Substitutions in a nanobody modelled against an Exiguobacterium pentapeptide repeat protein

An arginine, set among loops that also present a tyrosine, histidines and several acidic side chains, was the most distinctive residue of the site examined here. The target was a pentapeptide repeat-containing protein from an unclassified Exiguobacterium, and the binder was a nanobody (VHH). Every structure and outcome below was computed, and none was measured.

Target sequence: MVSSSREFDQCKTTGSSFESCTFGGVTVRGGDWSFVNLRHAPLRKMDWSDVRLVEADLYGADLKESRWTNAALTRAVLQHADCTAADFIGADMDGVDFTDVTLKKTKLDVMQAVQVARSLGAIVE

Starting binder sequence: QVKLEESGGGLVQAGGSLRLSCAASGSTSSLYFMGWFRQAPGKEREFVADILISDGSTYYADSVKGRFTIYRDNYKNTVYLQMNSLKPEDTAVYYCNAFSRPRSKEYWGQGTQVTVSS

The two are predicted to dock like this:
Amino acid sequence: MVSSSREFDQCKTTGSSFESCTFGGVTVRGGDWSFVNLRHAPLRKMDWSDVRLVEADLYGADLKESRWTNAALTRAVLQHADCTAADFIGADMDGVDFTDVTLKKTKLDVMQAVQVARSLGAIVE
Amino acid sequence: QVKLEESGGGLVQAGGSLRLSCAASGSTSSLYFMGWFRQAPGKEREFVADILISDGSTYYADSVKGRFTIYRDNYKNTVYLQMNSLKPEDTAVYYCNAFSRPRSKEYWGQGTQVTVSS
Repeated sequence: MVSSSREFDQCKTTGSSFESCTFGGVTVRGGDWSFVNLRHAPLRKMDWSDVRLVEADLYGADLKESRWTNAALTRAVLQHADCTAADFIGADMDGVDFTDVTLKKTKLDVMQAVQVARSLGAIVE
Repeated sequence: QVKLEESGGGLVQAGGSLRLSCAASGSTSSLYFMGWFRQAPGKEREFVADILISDGSTYYADSVKGRFTIYRDNYKNTVYLQMNSLKPEDTAVYYCNAFSRPRSKEYWGQGTQVTVSS
């Protein structure tokens, strides 16, 4: 049922179809979701693998147990998002600031781990 | 640099109302949104509400939906939180925050105490 009105308002894409935009525990298929507004959205267990979300607003979103493998998340806003047990392996997260992001049991690749350290003020050479 | 100044906190009986204000000053042209978090003693800071500068879209935590209203004064870079039907569990320090893009910089006020007595 469509009790998640926030999902539909924030599933708009930049000129692309949003055929598989559904809520919780489902896979999003296709589309360019760049600049989408998903702030505070309940996205637990959703699968966004291989989706383009450049500069998407995910501020404060619930991303627990979600999958973002190989997604394009360049310059996305993730502050205050709960990424507990989320999988970001292979995602392009260049320009993402990980300050105040919950990363408990989160799967990150090596480049993303460097980016987390840099967000906290480390110099990584 | 953005400076945030909160006001309007205080003591109120359950069922009462308060209005919080937060005025932003400094380099405010890049602000993307302003909003409120709160922190009760012994608890983690939690989201309350925010409002996007560009189009005025508002977002609320479930615990305050229908009771709290966030709105802004476009002339003064000031946001307000109207808090109605207050409950003792709303007792907390309320912090204004603001967020700028593209650098993803977050700014915080000093907080204002709200105490709701039964």

Numbering runs sequentially along each chain and follows no antibody scheme. In the starting model, binder Phe33, Phe47, Asp50, Leu52 and Tyr59 gathered around target Arg39 and His40, while binder Tyr32 met target Asp57. CDR3, with framework residues Phe37 and Trp108, covered the target's own Tyr59 along with Val77, Gln79 and His80. Each round was built on and compared with the best design so far, called the template.

(1) Y32D+D50G was strongly disfavored by the calculation. In the template, CDR1 Tyr32 lay against target Asp57 and hydrogen-bonded to it, while CDR2 Asp50 formed a salt bridge with target Arg39 and a hydrogen bond to His40. The variant could not be placed reliably on the target. Aspartate at position 32 would face a like charge, and glycine at 50 would take a counter-charge away from the arginine, so either change could have been responsible.

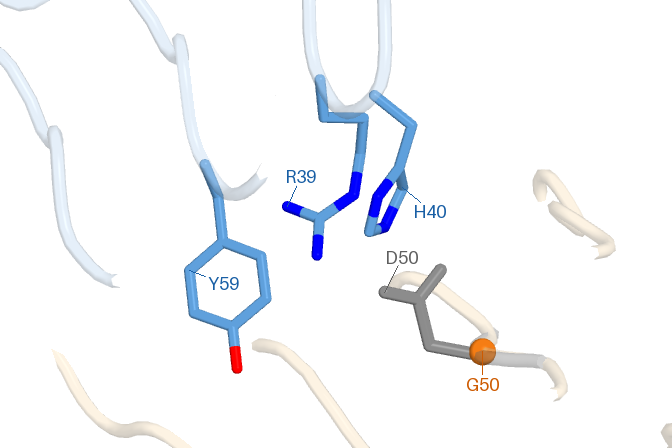
D50G laid onto the template's pose, with the old side chain in gray, the new residue in orange and target Arg39, His40 and Tyr59 in blue. Throughout, dashed lines are the polar contacts of just the one model drawn; the discussion ignores those that don't recur across predictions.

(2) Y59V+E106L scored far below the template. Binder Tyr59, in CDR2, had rested on target Arg39 and His40 and hydrogen-bonded to Asn37. Glu106, in CDR3, had hydrogen-bonded to target Tyr59 and His80, although it sat near the like charge of Asp100. No dependable complex emerged, plausibly because the side chains of valine and leucine can make none of these polar contacts.

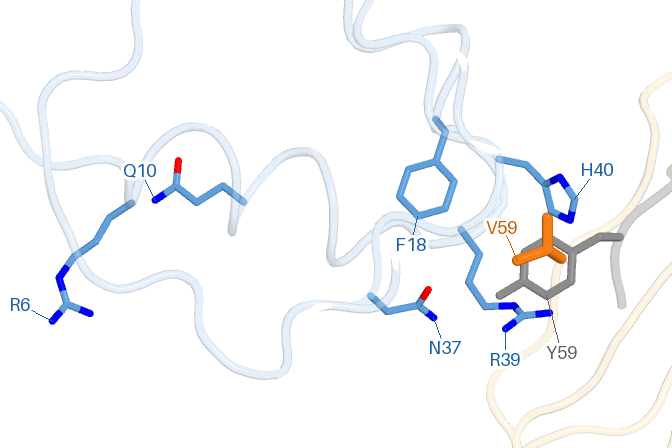
Binder Y59V, with target residues including Asn37, Arg39 and His40.

(3) Y59N+F99S was predicted to destabilize the complex severely. Besides shortening the CDR2 tyrosine, it removed CDR3 Phe99, whose ring had nestled against target Tyr59, Val77 and Gln79. The variant's position on the target was left uncertain. Asparagine and serine can form hydrogen bonds, but were probably too small and polar to cover the surfaces that the rings had buried.

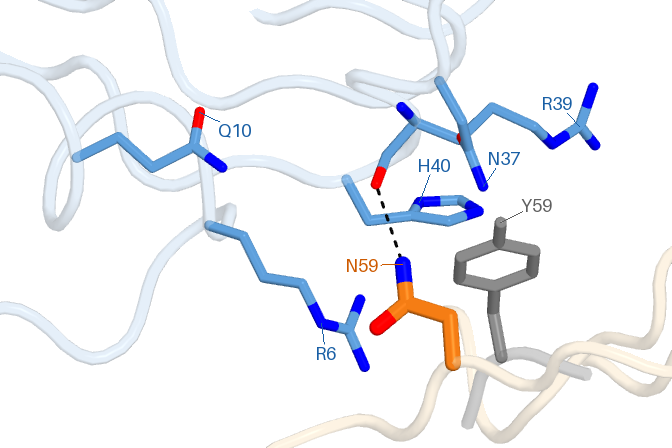
Binder Y59N, shown near target Asn37, Arg39 and His40.

(4) F33W+E106Q underperformed by a wide margin in silico. CDR1 Phe33 had contacted both Arg39 and Tyr59 of the target, where a larger indole may not fit. Glutamine at binder position 106 would ease repulsion from target Asp100, but would also replace a strong hydrogen-bond acceptor with a neutral amide. Conservative as both changes were, the pair gave no credible binding geometry.

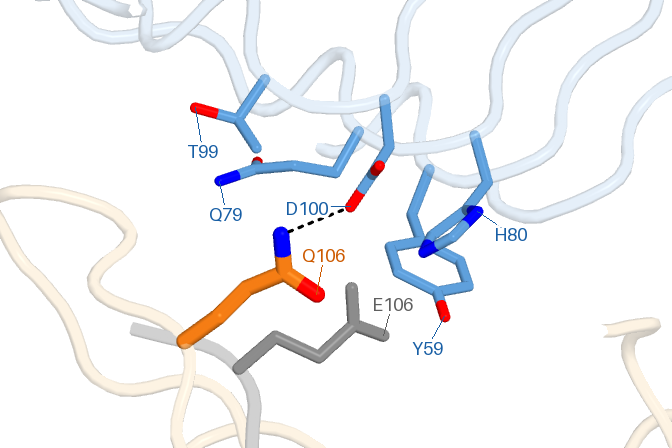
Binder E106Q, with target residues including Tyr59, His80 and Asp100.

(5) The D50W+F99V variant was expected to be a much weaker binder. Tryptophan put a bulky, uncharged ring where binder Asp50 had paired with target Arg39. Valine kept position 99 hydrophobic but lacked the reach and flat face of phenylalanine. With no trustworthy model of this complex, crowding, lost charge pairing and lost packing all remained possible causes.

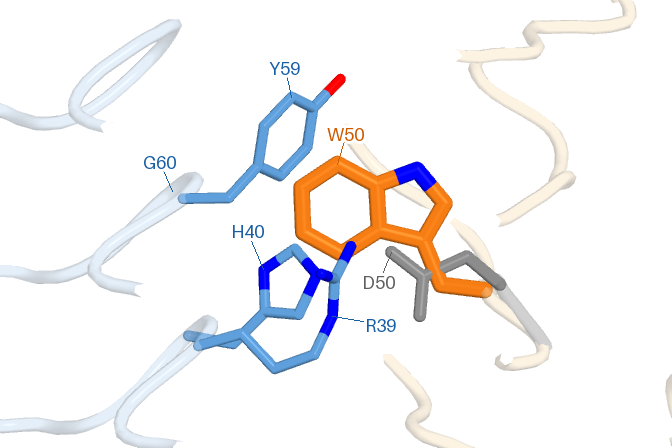
Binder D50W laid onto the template's pose, beside target Arg39, His40, Tyr59 and Gly60.

(6) G56D+R103S scored above the template and replaced it. Neither position 56 in CDR2 nor position 103 in CDR3 held a persistent contact with the target, before or after, so the contacts did not explain the gain. Both substitutions made the binder more negative, which could have altered longer-range electrostatics, and either might have changed the preferred shape of its loop.

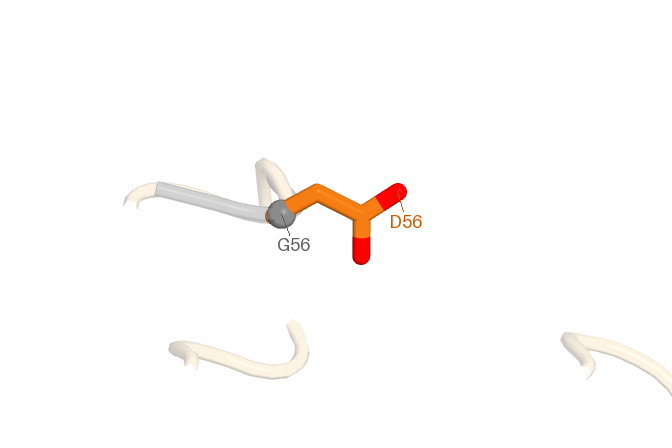
Binder G56D, with no target residue near enough to be drawn.

(7) Y32K+L52Y was heavily disfavored relative to the new template. Binder Tyr32 had engaged target Asp57, and CDR2 Leu52 had leaned on target Arg39. Lysine might in principle have paired with the aspartate, but the calculation settled on no clear arrangement. A flexible chain may be a poor replacement for the tyrosine ring, or an aromatic group at 52 may have crowded the arginine.

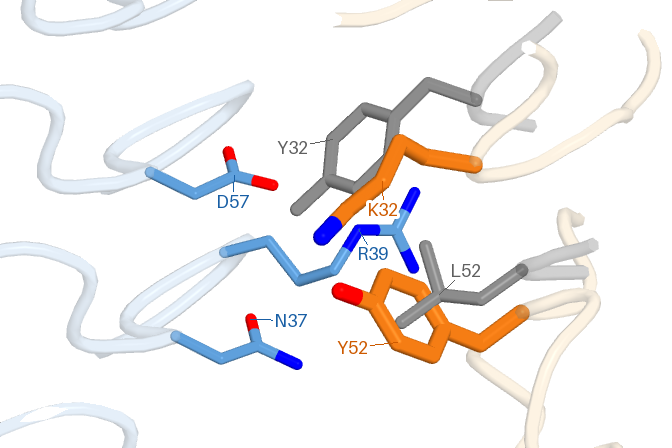
Binder Y32K+L52Y, with target Asn37, Arg39 and Asp57.

(8) F33L+D50R was predicted to destabilize the complex greatly. Arginine at binder position 50 would turn the salt bridge with target Arg39 into an encounter between positive charges, a likely reason why no reliable complex was found. Leucine at 33 also gave up the aromatic face that had met target Arg39 and Tyr59, and the two effects could not be separated.

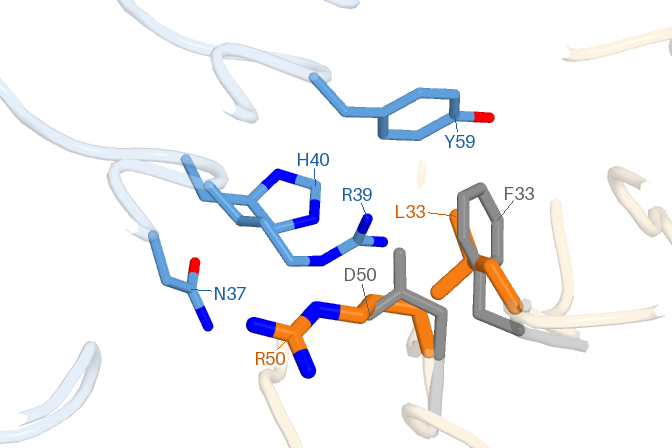
Binder F33L+D50R laid onto the template's pose, with target Asn37, Arg39, His40 and Tyr59.

(9) L52R+F99E scored well below the template, by a large margin. It brought a positive charge to binder position 52, next to target Arg39, and a carboxylate to the patch around target Tyr59 and Val77 that Phe99 had covered. The binding mode was unresolved, as might follow from charge repulsion or from the cost of stripping water from glutamate.

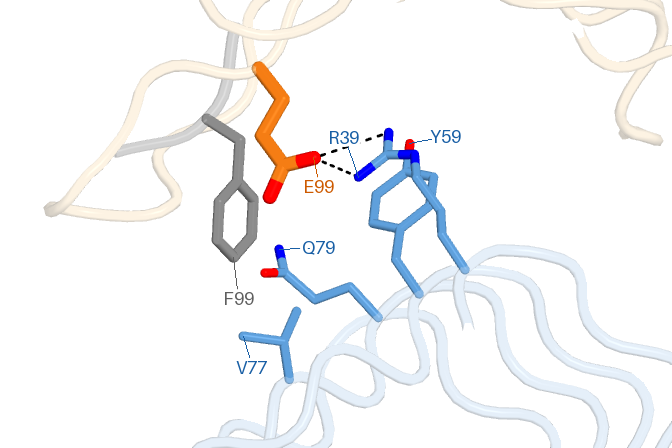
Binder F99E, with target Arg39, Tyr59, Val77 and Gln79.

(10) Y32N+L52W underperformed sharply in silico. As in round 7, the tyrosine facing target Asp57 was lost while the leucine beside target Arg39 became a large aromatic residue, and again the binder could not be positioned with confidence. Asparagine may have been too short or tryptophan too bulky, and the pairing left open which mattered more.

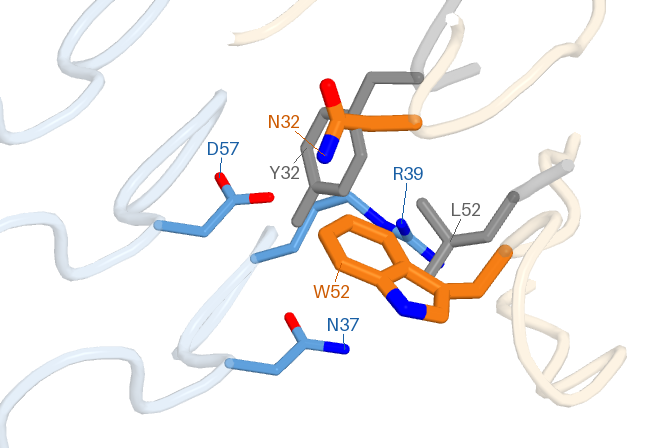
Binder Y32N+L52W, beside target Asn37, Arg39 and Asp57.

(11) L31I+D55N+E106H was expected to give a far weaker binder. CDR1 Leu31 and CDR2 Asp55 had made no lasting contact with the target, so suspicion fell on the loss of binder Glu106 and its hydrogen bonds to target Tyr59 and His80. Histidine differs from glutamate in both shape and charge. However, the variant yielded no usable interface, and indirect effects of the other substitutions were not excluded.

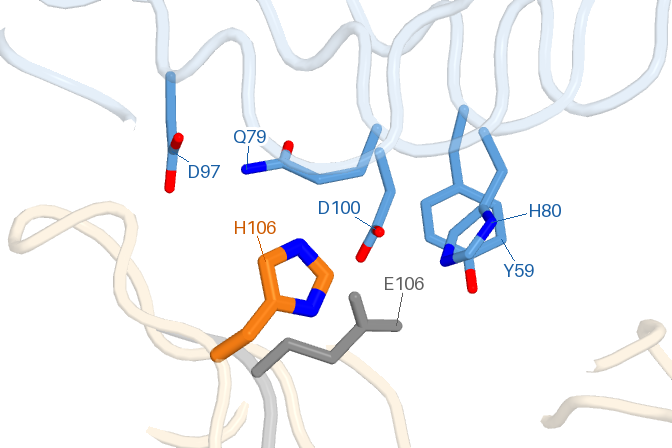
Binder E106H, with target residues including Tyr59, His80 and Asp100.

(12) Y59Q+S104T was disfavored by the calculation, though less severely. Binder Gln59 still touched target Arg39 and hydrogen-bonded to its backbone, but lost the tyrosine's bond to Asn37 and its packing against Glu19 and His40. In CDR3, Thr104 kept the backbone hydrogen bond to target Gln79 and gained a bond to Asp97. Elsewhere, framework Phe37 and Trp108 lost contact with target His80. The new polar contacts apparently did not repay the lost aromatic packing.

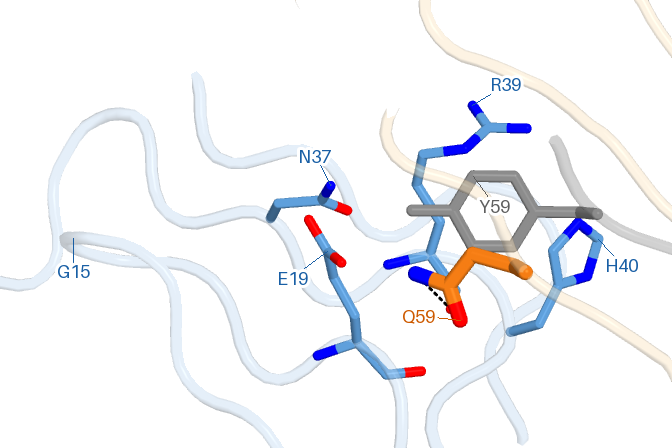
Binder Y59Q, with target residues including Glu19, Asn37, Arg39 and His40.

(13) L52D+I53W was predicted to stabilize the complex, and both substitutions were carried forward. Where leucine had only rested against target Arg39, binder Asp52 formed a salt bridge with it, joining Asp50. Framework Phe37 also gained contact with target Tyr59. Charge complementarity was the most natural explanation, consistent with the poor results for arginine and aromatic residues at 52. CDR2 position 53 had no stable target contact as either isoleucine or tryptophan, but could have contributed indirectly.

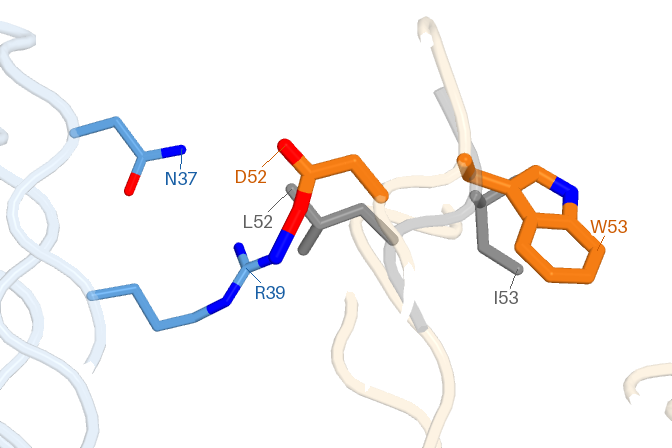
Binder L52D+I53W, with target Asn37 and Arg39.

(14) D52W+F99G scored far below this template. It exchanged the newly formed salt bridge to target Arg39 for a bulky ring and removed the side chain that had covered target Tyr59, Val77 and Gln79. Glycine may also have loosened CDR3. The calculation produced no convincing complex from which to apportion the loss.

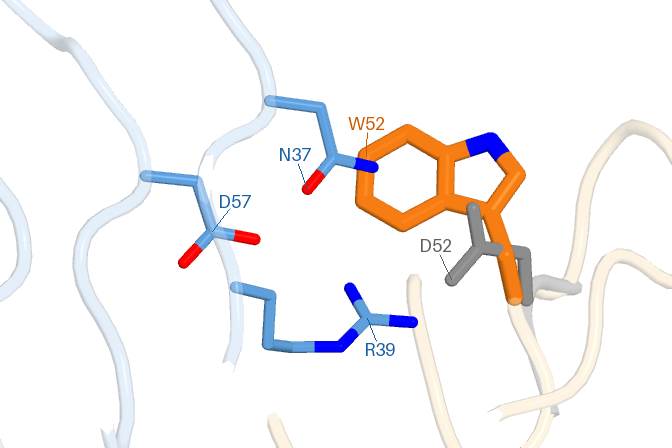
Binder D52W laid onto the template's pose, with target Asn37, Arg39 and Asp57.

(15) D56G+S57M+S104Q outperformed the template in silico and was retained. CDR2 Met57 reached target Glu19, whereas serine had held no regular contact. Binder Gln104 preserved the backbone hydrogen bond to target Gln79, lay against Val77 and hydrogen-bonded to the backbone of Arg75 and Gly95. The longer side chains probably helped by extending the interface, although neither was tested alone. Position 56 returned to glycine and still did not engage the target, suggesting that the aspartate from round 6 was dispensable.

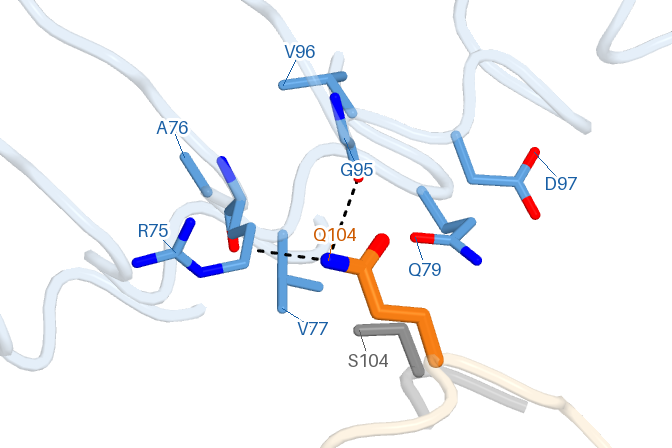
Binder S104Q, with target residues including Arg75, Val77, Gln79 and Gly95.

The design from round 15 was the best overall. It carried L52D+I53W+S57M+R103S+S104Q, scored far above the starting nanobody and had a confidently predicted interface.

Final binder sequence: QVKLEESGGGLVQAGGSLRLSCAASGSTSSLYFMGWFRQAPGKEREFVADIDWSDGMTYYADSVKGRFTIYRDNYKNTVYLQMNSLKPEDTAVYYCNAFSRPSQKEYWGQGTQVTVSS

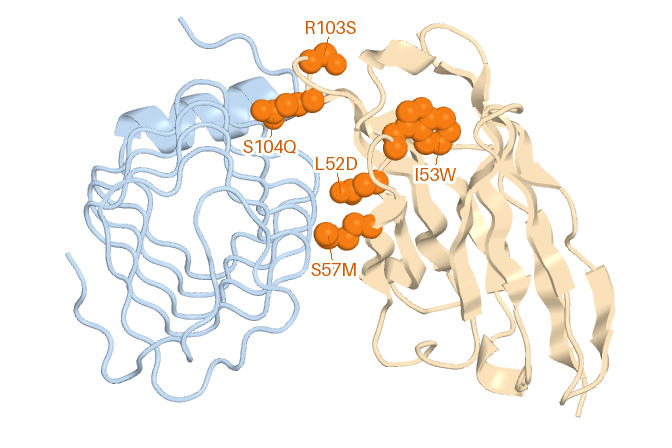
The whole final complex, with the target in pale blue, the binder in pale orange and the side chains that differ from the start as orange spheres.

Taken together, the predictions favored a binder that met target Arg39 with aspartates at positions 50 and 52, and flanked it and His40 with the rings of Phe33, Phe47 and Tyr59. Across the rest of the site, the favored designs kept binder Tyr32 on target Asp57, Phe99 over target Tyr59 and Val77, and Phe37 and Trp108 against target His80. They also kept binder Glu106 hydrogen-bonded to target Tyr59 and His80, despite the nearby Asp100. The best design added longer side chains, methionine at 57 for packing and glutamine at 104 for bonding to the target backbone. Because substitutions were always made in groups, these preferences were inferred and not established position by position. On that basis, the predictions argued against positive charge or large rings at 50 and 52, against replacing the aromatic residues at 32, 33, 59 and 99, and against removing the carboxylate at 106.